Engineer: The binder covers a beta-sheet face and neighbouring loops of small ribosomal subunit protein bS6 from Bacillota.

The target is: MREYETMYILDPELDEESINGLVDKFKALIEERGGEVKEIDRWGKRRLAYPISHRKEGYYVVMNFSATPSAAQEMERVFKITTGVLRHIIFRKDK

The starting nanobody, numbered sequentially, is: QVQLQESGGGLVQAGGSLRLSCAASGSVTDVDMSTWYRQAPGKQREWVATMYFNGKKTYASSVEGRFTLSRDNAKNTVYLQMNSLKPEDTAVYYCNLIWEIREYWGQGTQVTVSS

Predicted complex (target, then binder):
Amino acid sequence: MREYETMYILDPELDEESINGLVDKFKALIEERGGEVKEIDRWGKRRLAYPISHRKEGYYVVMNFSATPSAAQEMERVFKITTGVLRHIIFRKDK
Amino acid sequence: QVQLQESGGGLVQAGGSLRLSCAASGSVTDVDMSTWYRQAPGKQREWVATMYFNGKKTYASSVEGRFTLSRDNAKNTVYLQMNSLKPEDTAVYYCNLIWEIREYWGQGTQVTVSS
């Protein structure tokens, strides 16, 4: 078991039910593989408005969990193929 | 185009301190997250520390309590203060930014800690 922190950014145009479903999906993915989800922080929509720069928006989630390396790799694979996940990063914290 | 330049690396004795800087070019504001990675020769790159847009900071357990992230918005610069350095901290340190959902990397700065 390793300690991880992941941040993923969801499409802000998803409705709240769809966002909740995705958050539950990734929690369940870890738990079904013998991991433990320790904390989920929903930081919500982040909007950057700038008169002459690009406008950026996303729904930010940070999850702290313990899992096997293979479970973390599977979550990364699922992040990459899930519609609505704009970006993801997984950090291994116990090194 | 965003470019990152790391500086502040060098040779230091164990127990010493260094402050790494990561300066972003252009009009970079409101970065989503700033991250330091490091890579020792023959090893895989490992995560060191991240600061999120809301100011929350998170650290690898091997550096927690010794390394501190900060930023100076006026200079578009992120800092990694490294105290109580150990020989196992020897590595090339890379700055990484997520800005407007895109990822940017610096070229790295060498940190060498002698015993």
């Amino acid at each position: 078991m390793r300690e991880y922190e992941t941040m993923y950014i969801l499409d802000p145009e998803l409705d709240e039910e769809s966002i909740n479903g995705l958050v539950d999906k990734f929690k369940a993915l870890i738990e079904e593989r013998g991991g433990e989800v320790k904390e989920i922080d929903r930081w919500g929509k982040r909007r950057l408005a700038y008169p002459i720069s690009h406008r950026k928006e996303g729904y930010y989630v940070v999850m702290n969990f313990s899992a096997t390396p293979s479970a973390a790799q599977e979550m990364e694979r699922v992040f990459k193929i899930t519609t609505g996940v704009l970006r993801h990063i997984i950090f291994r914290k116990d090194k | 185009q965003v470019q990152l330049q790391e500086s502040g690396g060098g040779l230091v004795q164990a127990g010493g301190s260094l402050r790494l800087s990561c300066a972003a070019s252009g009009s970079v504001t409101d970065v989503d997250m700033s991250t330091w990675y490091r890579q020792a020769p023959g090893k895989q790159r490992e995560w060191v520390a991240t600061m999120y847009f809301n100011g929350k900071k998170t650290y690898a357990s091997s550096v927690e309590g010794r390394f501190t992230l900060s930023r100076d918005n006026a200079k578009n610069t992120v800092y990694l203060q490294m105290n109580s350095l150990k020989p196992e901290d020897t590595a090339v340190y890379y700055c990484n930014l997520i800005w407007e959902i895109r990822e940017y990397w610096g070229q790295g700065t060498q940190v060498t800690v002698s015993s």

Analyst: All structures and outcomes here are predictions, so experiments could disagree. Changes are always in the binder, and the partners they touch are the target's.

Engineer: What does Y52R/I98K/E103I do?

Analyst: Binder Tyr52 hydrogen-bonds to Glu5 and rests against Met7, Trp43 and Val62; Ile98 touches Arg87 and Ile89; Glu103 grazes Arg87. Predicted affinity falls. Arginine pairs with Glu5, Glu39 and Asp41, lysine meets Phe91 and isoleucine meets Ile89, but the pose shifts. The new salt bridges may not repay the hydrogen bonds CDR1 loses.

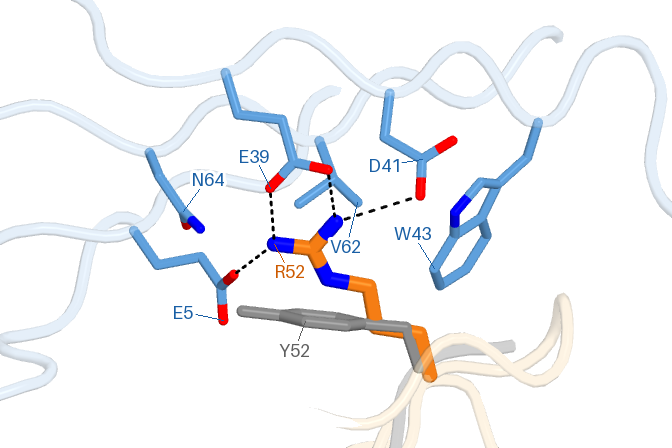
Y52R overlaid near target Glu5, Glu39 and Asp41, with the old side chain gray, the new orange and the target blue. These views use one predicted model apiece and draw its polar contacts as dashes; some don't hold up in repeat predictions, and the text doesn't count them.

Engineer: And D32S/K56G/E100P?

Analyst: Binder Asp32 pairs with Arg46 and hydrogen-bonds to Tyr60, binder Lys56 pairs with Asp41, and Glu100 touches the target's own Lys56. Predicted affinity falls sharply, with no reliable pose. Removing salt bridges is a plausible cause.

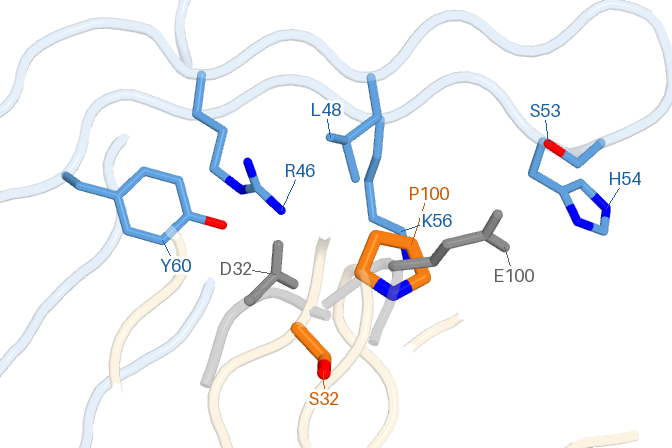
E100P and D32S on the baseline pose, near target Arg46, Lys56 and Tyr60.

Engineer: What about V31P/F53Y/T58E?

Analyst: Binder Val31's backbone bonds to Arg46; Phe53 lies against Trp43, Arg46 and Tyr60; Thr58 hydrogen-bonds to Glu5 and Lys93. There is a large fall in predicted affinity. Proline makes no lasting contact, tyrosine misses Tyr60, and glutamate pairs with Lys93 but releases Glu5. The shifted binder also sheds packing against Ile89 and Phe91, which probably matters.

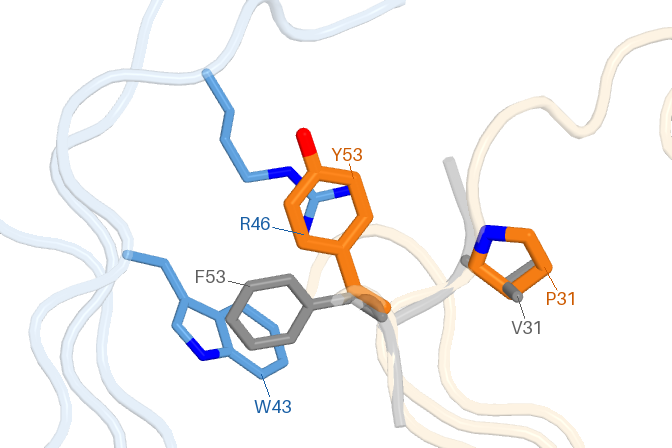
F53Y and V31P overlaid near target Trp43 and Arg46.

Engineer: How does M33I/N54R/E103Q fare?

Analyst: Binder Met33 covers Met7, Ile89 and Phe91, Asn54 touches Trp43, and Glu103 grazes Arg87. Predicted affinity is about level, so the baseline stays. In a shifted pose, isoleucine keeps only Phe91, while arginine adds a bond to Arg42's backbone. Gains and losses may cancel.

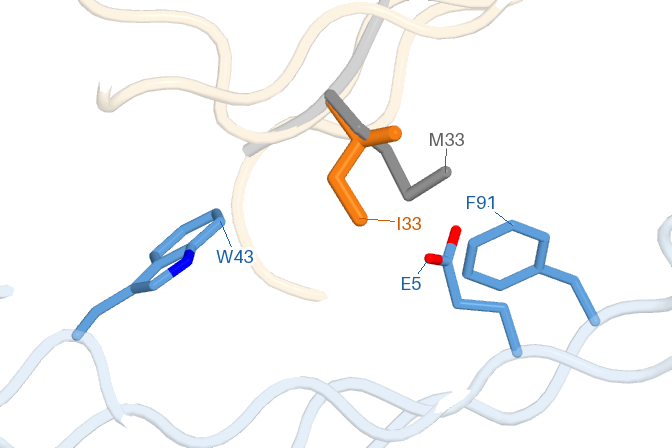
M33I overlaid near target Glu5, Trp43 and Phe91.

Engineer: And Y52F/F53W/R102M?

Analyst: Binder Tyr52 and Phe53 both lean on Trp43, and Arg102 sits near the like-charged target Lys56. Predicted affinity falls steeply, leaving no dependable pose. Phenylalanine lacks the hydroxyl for bonding to Glu5, and tryptophan may be too bulky.

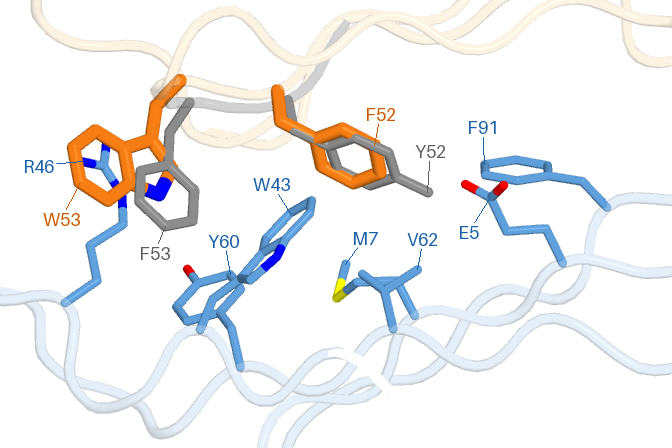
Y52F and F53W on the baseline pose, near target Glu5, Trp43 and Arg46.

Engineer: What happens with D32S/M33I/Y52F?

Analyst: The original residues supply the Arg46 salt bridge, packing around Met7 and a Glu5 hydrogen bond, respectively. This mutant's predicted affinity falls far, and its placement is uncertain. Losing both polar anchors could explain that.

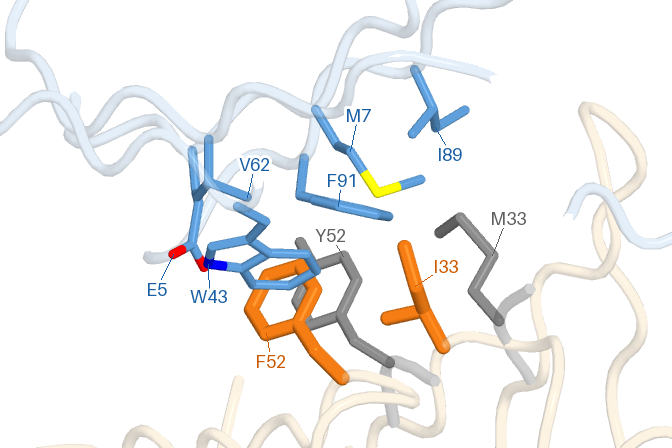
Y52F and M33I near target Glu5, Met7 and Phe91.

Engineer: And F53R/K56L/I101T?

Analyst: Binder Phe53 and Lys56 touch Trp43, the lysine also pairing with Asp41; Ile101 touches target Lys56 and bonds through its backbone to Arg87. Predicted affinity falls heavily. No trustworthy pose emerges, but arginine might repel Arg46, and leucine cannot form a salt bridge.

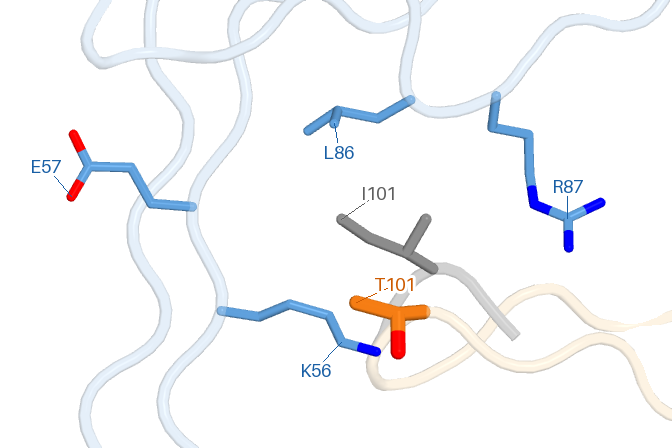
I101T on the baseline pose, near target Lys56 and Arg87.

Engineer: What of T58H/Y59E?

Analyst: Binder Thr58 bonds to Glu5 and Lys93, while Tyr59 only brushes Lys93. The fall in predicted affinity is large, with the pose unresolved. Histidine may fit poorly where a small hydroxyl sits.

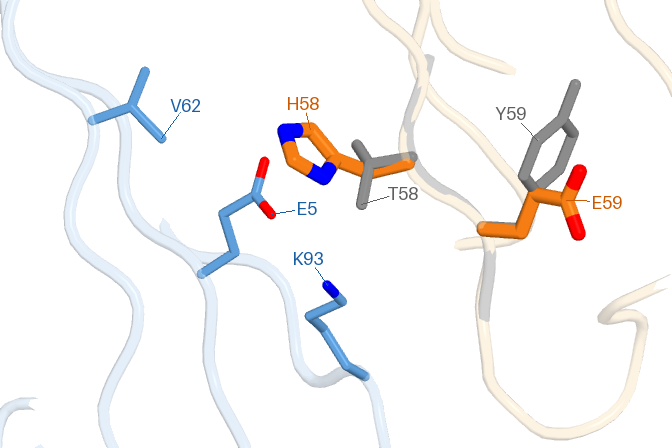
T58H and Y59E on the baseline pose, near target Glu5 and Lys93.

Engineer: And T50V/N54W/T58H?

Analyst: Binder Thr50 touches Phe91, Asn54 touches Trp43, and Thr58 links Glu5 and Lys93. Predicted affinity falls. Valine keeps Phe91, and histidine keeps Glu5 but loses Lys93. Tryptophan covers Trp43 and Val62, perhaps displacing binder Tyr52 and Lys56, which both leave Trp43.

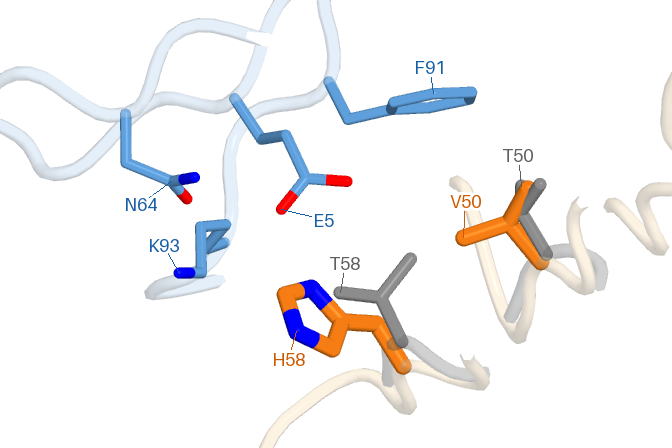
T58H and T50V near target Glu5, Phe91 and Lys93.

Engineer: How about F53D/E100Q?

Analyst: Binder Phe53 nestles among Trp43, Arg46 and Tyr60, and Glu100 meets target Lys56. Predicted affinity falls sharply, without a credible pose. Aspartate probably cannot replace the ring's broad packing surface.

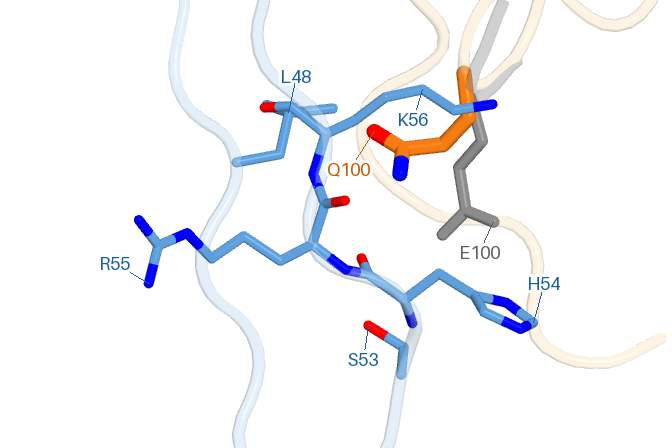
E100Q on the baseline pose, near target Leu48 and Lys56.

Engineer: And Y52K/I98W?

Analyst: Binder Tyr52 joins Glu5 to the hydrophobic patch around Met7, and Ile98 touches Arg87 and Ile89. Predicted affinity falls a long way. The new contacts are uncertain, though losing both ring and hydroxyl is a likely cost.

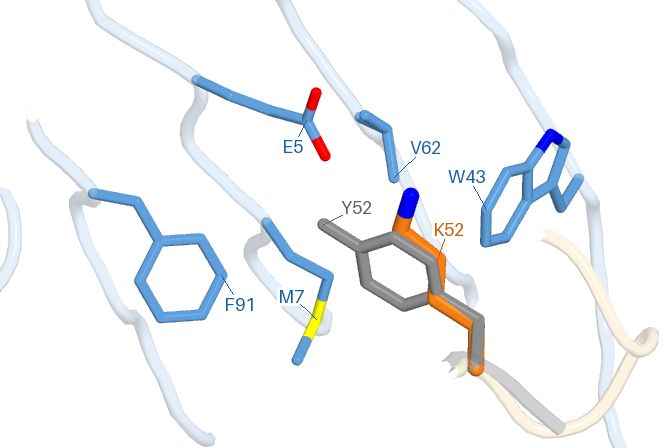
Y52K on the baseline pose, near target Glu5, Met7 and Trp43.

Engineer: What does I98Y/E100G do?

Analyst: Binder Ile98 rests on Arg87 and Ile89, and Glu100 on target Lys56. Predicted affinity rises, making this the baseline. Tyrosine keeps both partners, glycine's backbone bonds to Arg87, and binder Trp99 reaches Ala49, although CDR1 loses some contact. Glycine's flexibility may let CDR3 settle, but neither change is isolated.

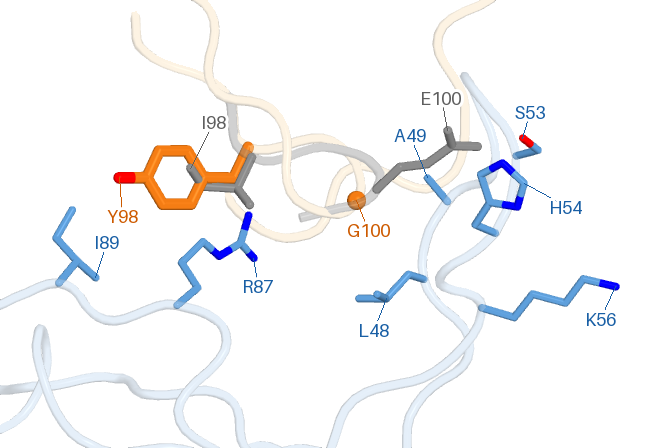
E100G and I98Y near target Ala49, Arg87 and Ile89.

Engineer: And V28I/T58S/Y98Q?

Analyst: Binder Val28 has no stable partner, Thr58 bonds to Glu5 and Lys93, and Tyr98 lies on Arg87 and Ile89. With a rise in predicted affinity, all three changes carry forward. Isoleucine stays unengaged, serine keeps the Glu5 bond, glutamine hydrogen-bonds to Arg87, and binder Glu103 gains a salt bridge there. Those polar contacts may outweigh a lost framework salt bridge to Lys95.

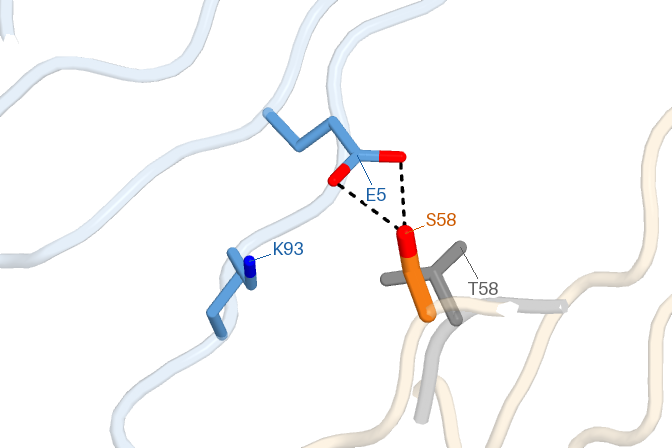
T58S near target Glu5 and Lys93.

Engineer: What about F53Y/Q98V/I101D?

Analyst: Binder Phe53 touches Trp43, Arg46 and Tyr60, Gln98 bonds to Arg87, and Ile101 now touches Ile52. Predicted affinity rises, and this mutant becomes the baseline. Tyrosine retains the ring's partners, while valine and aspartate only skim the target. The contacts do not explain the gain.

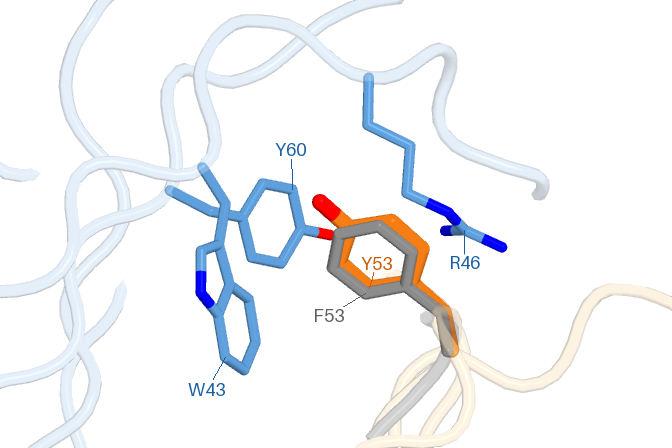
F53Y near target Trp43, Arg46 and Tyr60.

Engineer: And T29A/D101V/E103Q?

Analyst: Binder Thr29 has no lasting contact, Asp101 skims Arg87 and the loop around Ile52, and Glu103 pairs with Arg87. Here predicted affinity falls. Valine packs against Ile52, but alanine and glutamine hold nothing. The lost salt bridge may contribute.

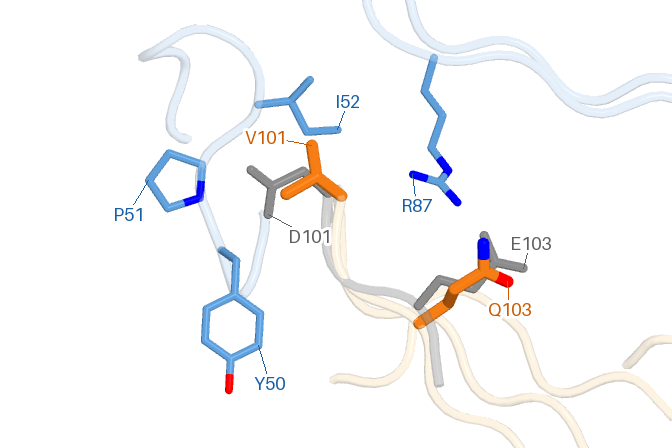
D101V and E103Q near target Ile52 and Arg87.

Engineer: How does Y53R/V98D/G100P fare?

Analyst: Binder Tyr53 sits among Trp43, Arg46 and Tyr60, Val98 grazes Arg87, and Gly100's backbone bonds to it. Predicted affinity falls steeply. Aspartate pairs with Arg87 and proline keeps the backbone bond, but arginine moves to Arg47, Leu48 and Ala49. CDR1 loses its bonds to Arg46, which, with the missing ring, probably outweighs the gains.

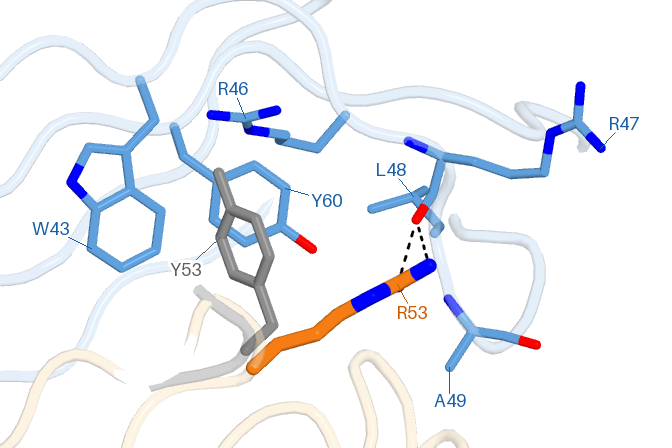
Y53R near target Trp43, Arg46, Arg47 and Leu48.

Engineer: And D101V/R102Q?

Analyst: Binder Asp101 brushes the loop around Ile52, and Arg102 now rests on Tyr50. Predicted affinity falls. Valine gains packing against Ile52 and glutamine keeps Tyr50, so the contacts offer no clear reason. Both mutants carrying D101V lose ground, hinting that aspartate is preferred, though that change never appears alone.

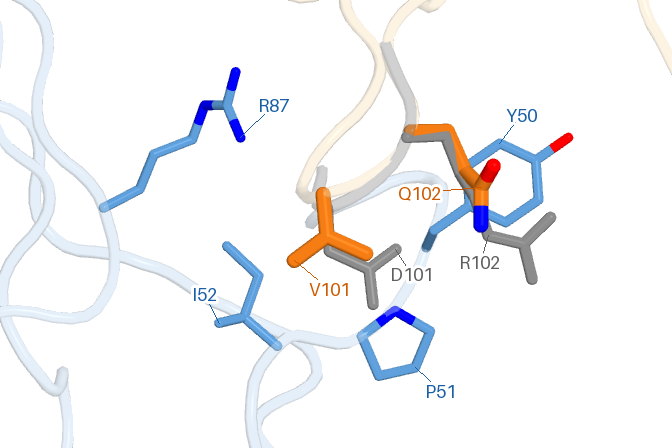
D101V and R102Q near target Tyr50 and Ile52.

Engineer: Which design is best overall?

Analyst: The one carrying V28I/F53Y/T58S/I98V/E100G/I101D, with a confident pose and predicted affinity far above the start: QVQLQESGGGLVQAGGSLRLSCAASGSITDVDMSTWYRQAPGKQREWVATMYYNGKKSYASSVEGRFTLSRDNAKNTVYLQMNSLKPEDTAVYYCNLVWGDREYWGQGTQVTVSS

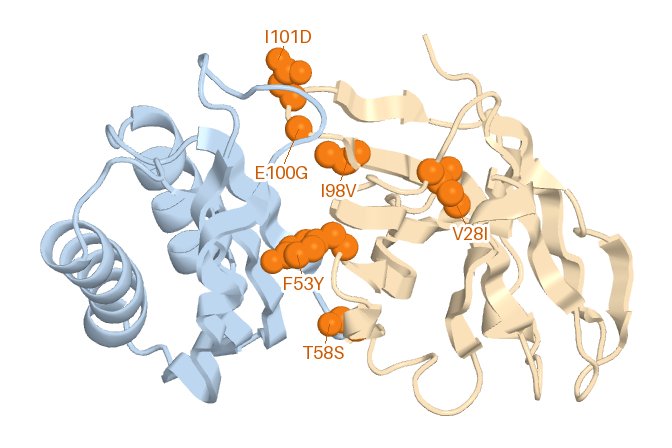
The final complex, with the target pale blue, the binder pale orange and changed side chains as orange spheres.

Engineer: What does this target want from a binder?

Analyst: The predictions favor an aromatic core against target Trp43: tyrosine at binder position 52, also bonding to Glu5, and tyrosine or phenylalanine at 53. Binder Met33, Trp47 and Thr50 cover the hydrophobic patch of Met7, Ile89 and Phe91. Around them, binder Asp32, Lys56 and Glu103 complement target Arg46, Asp41 and Arg87, respectively. A small hydroxyl suits binder position 58, glycine suits 100 and aspartate appears to suit 101, while 98 accepts several chemistries.

Because the changes come in groups, these preferences are inferences. The predictions argue against putting charges at 52 or 53, enlarging 58, or trading established salt bridges for extra packing.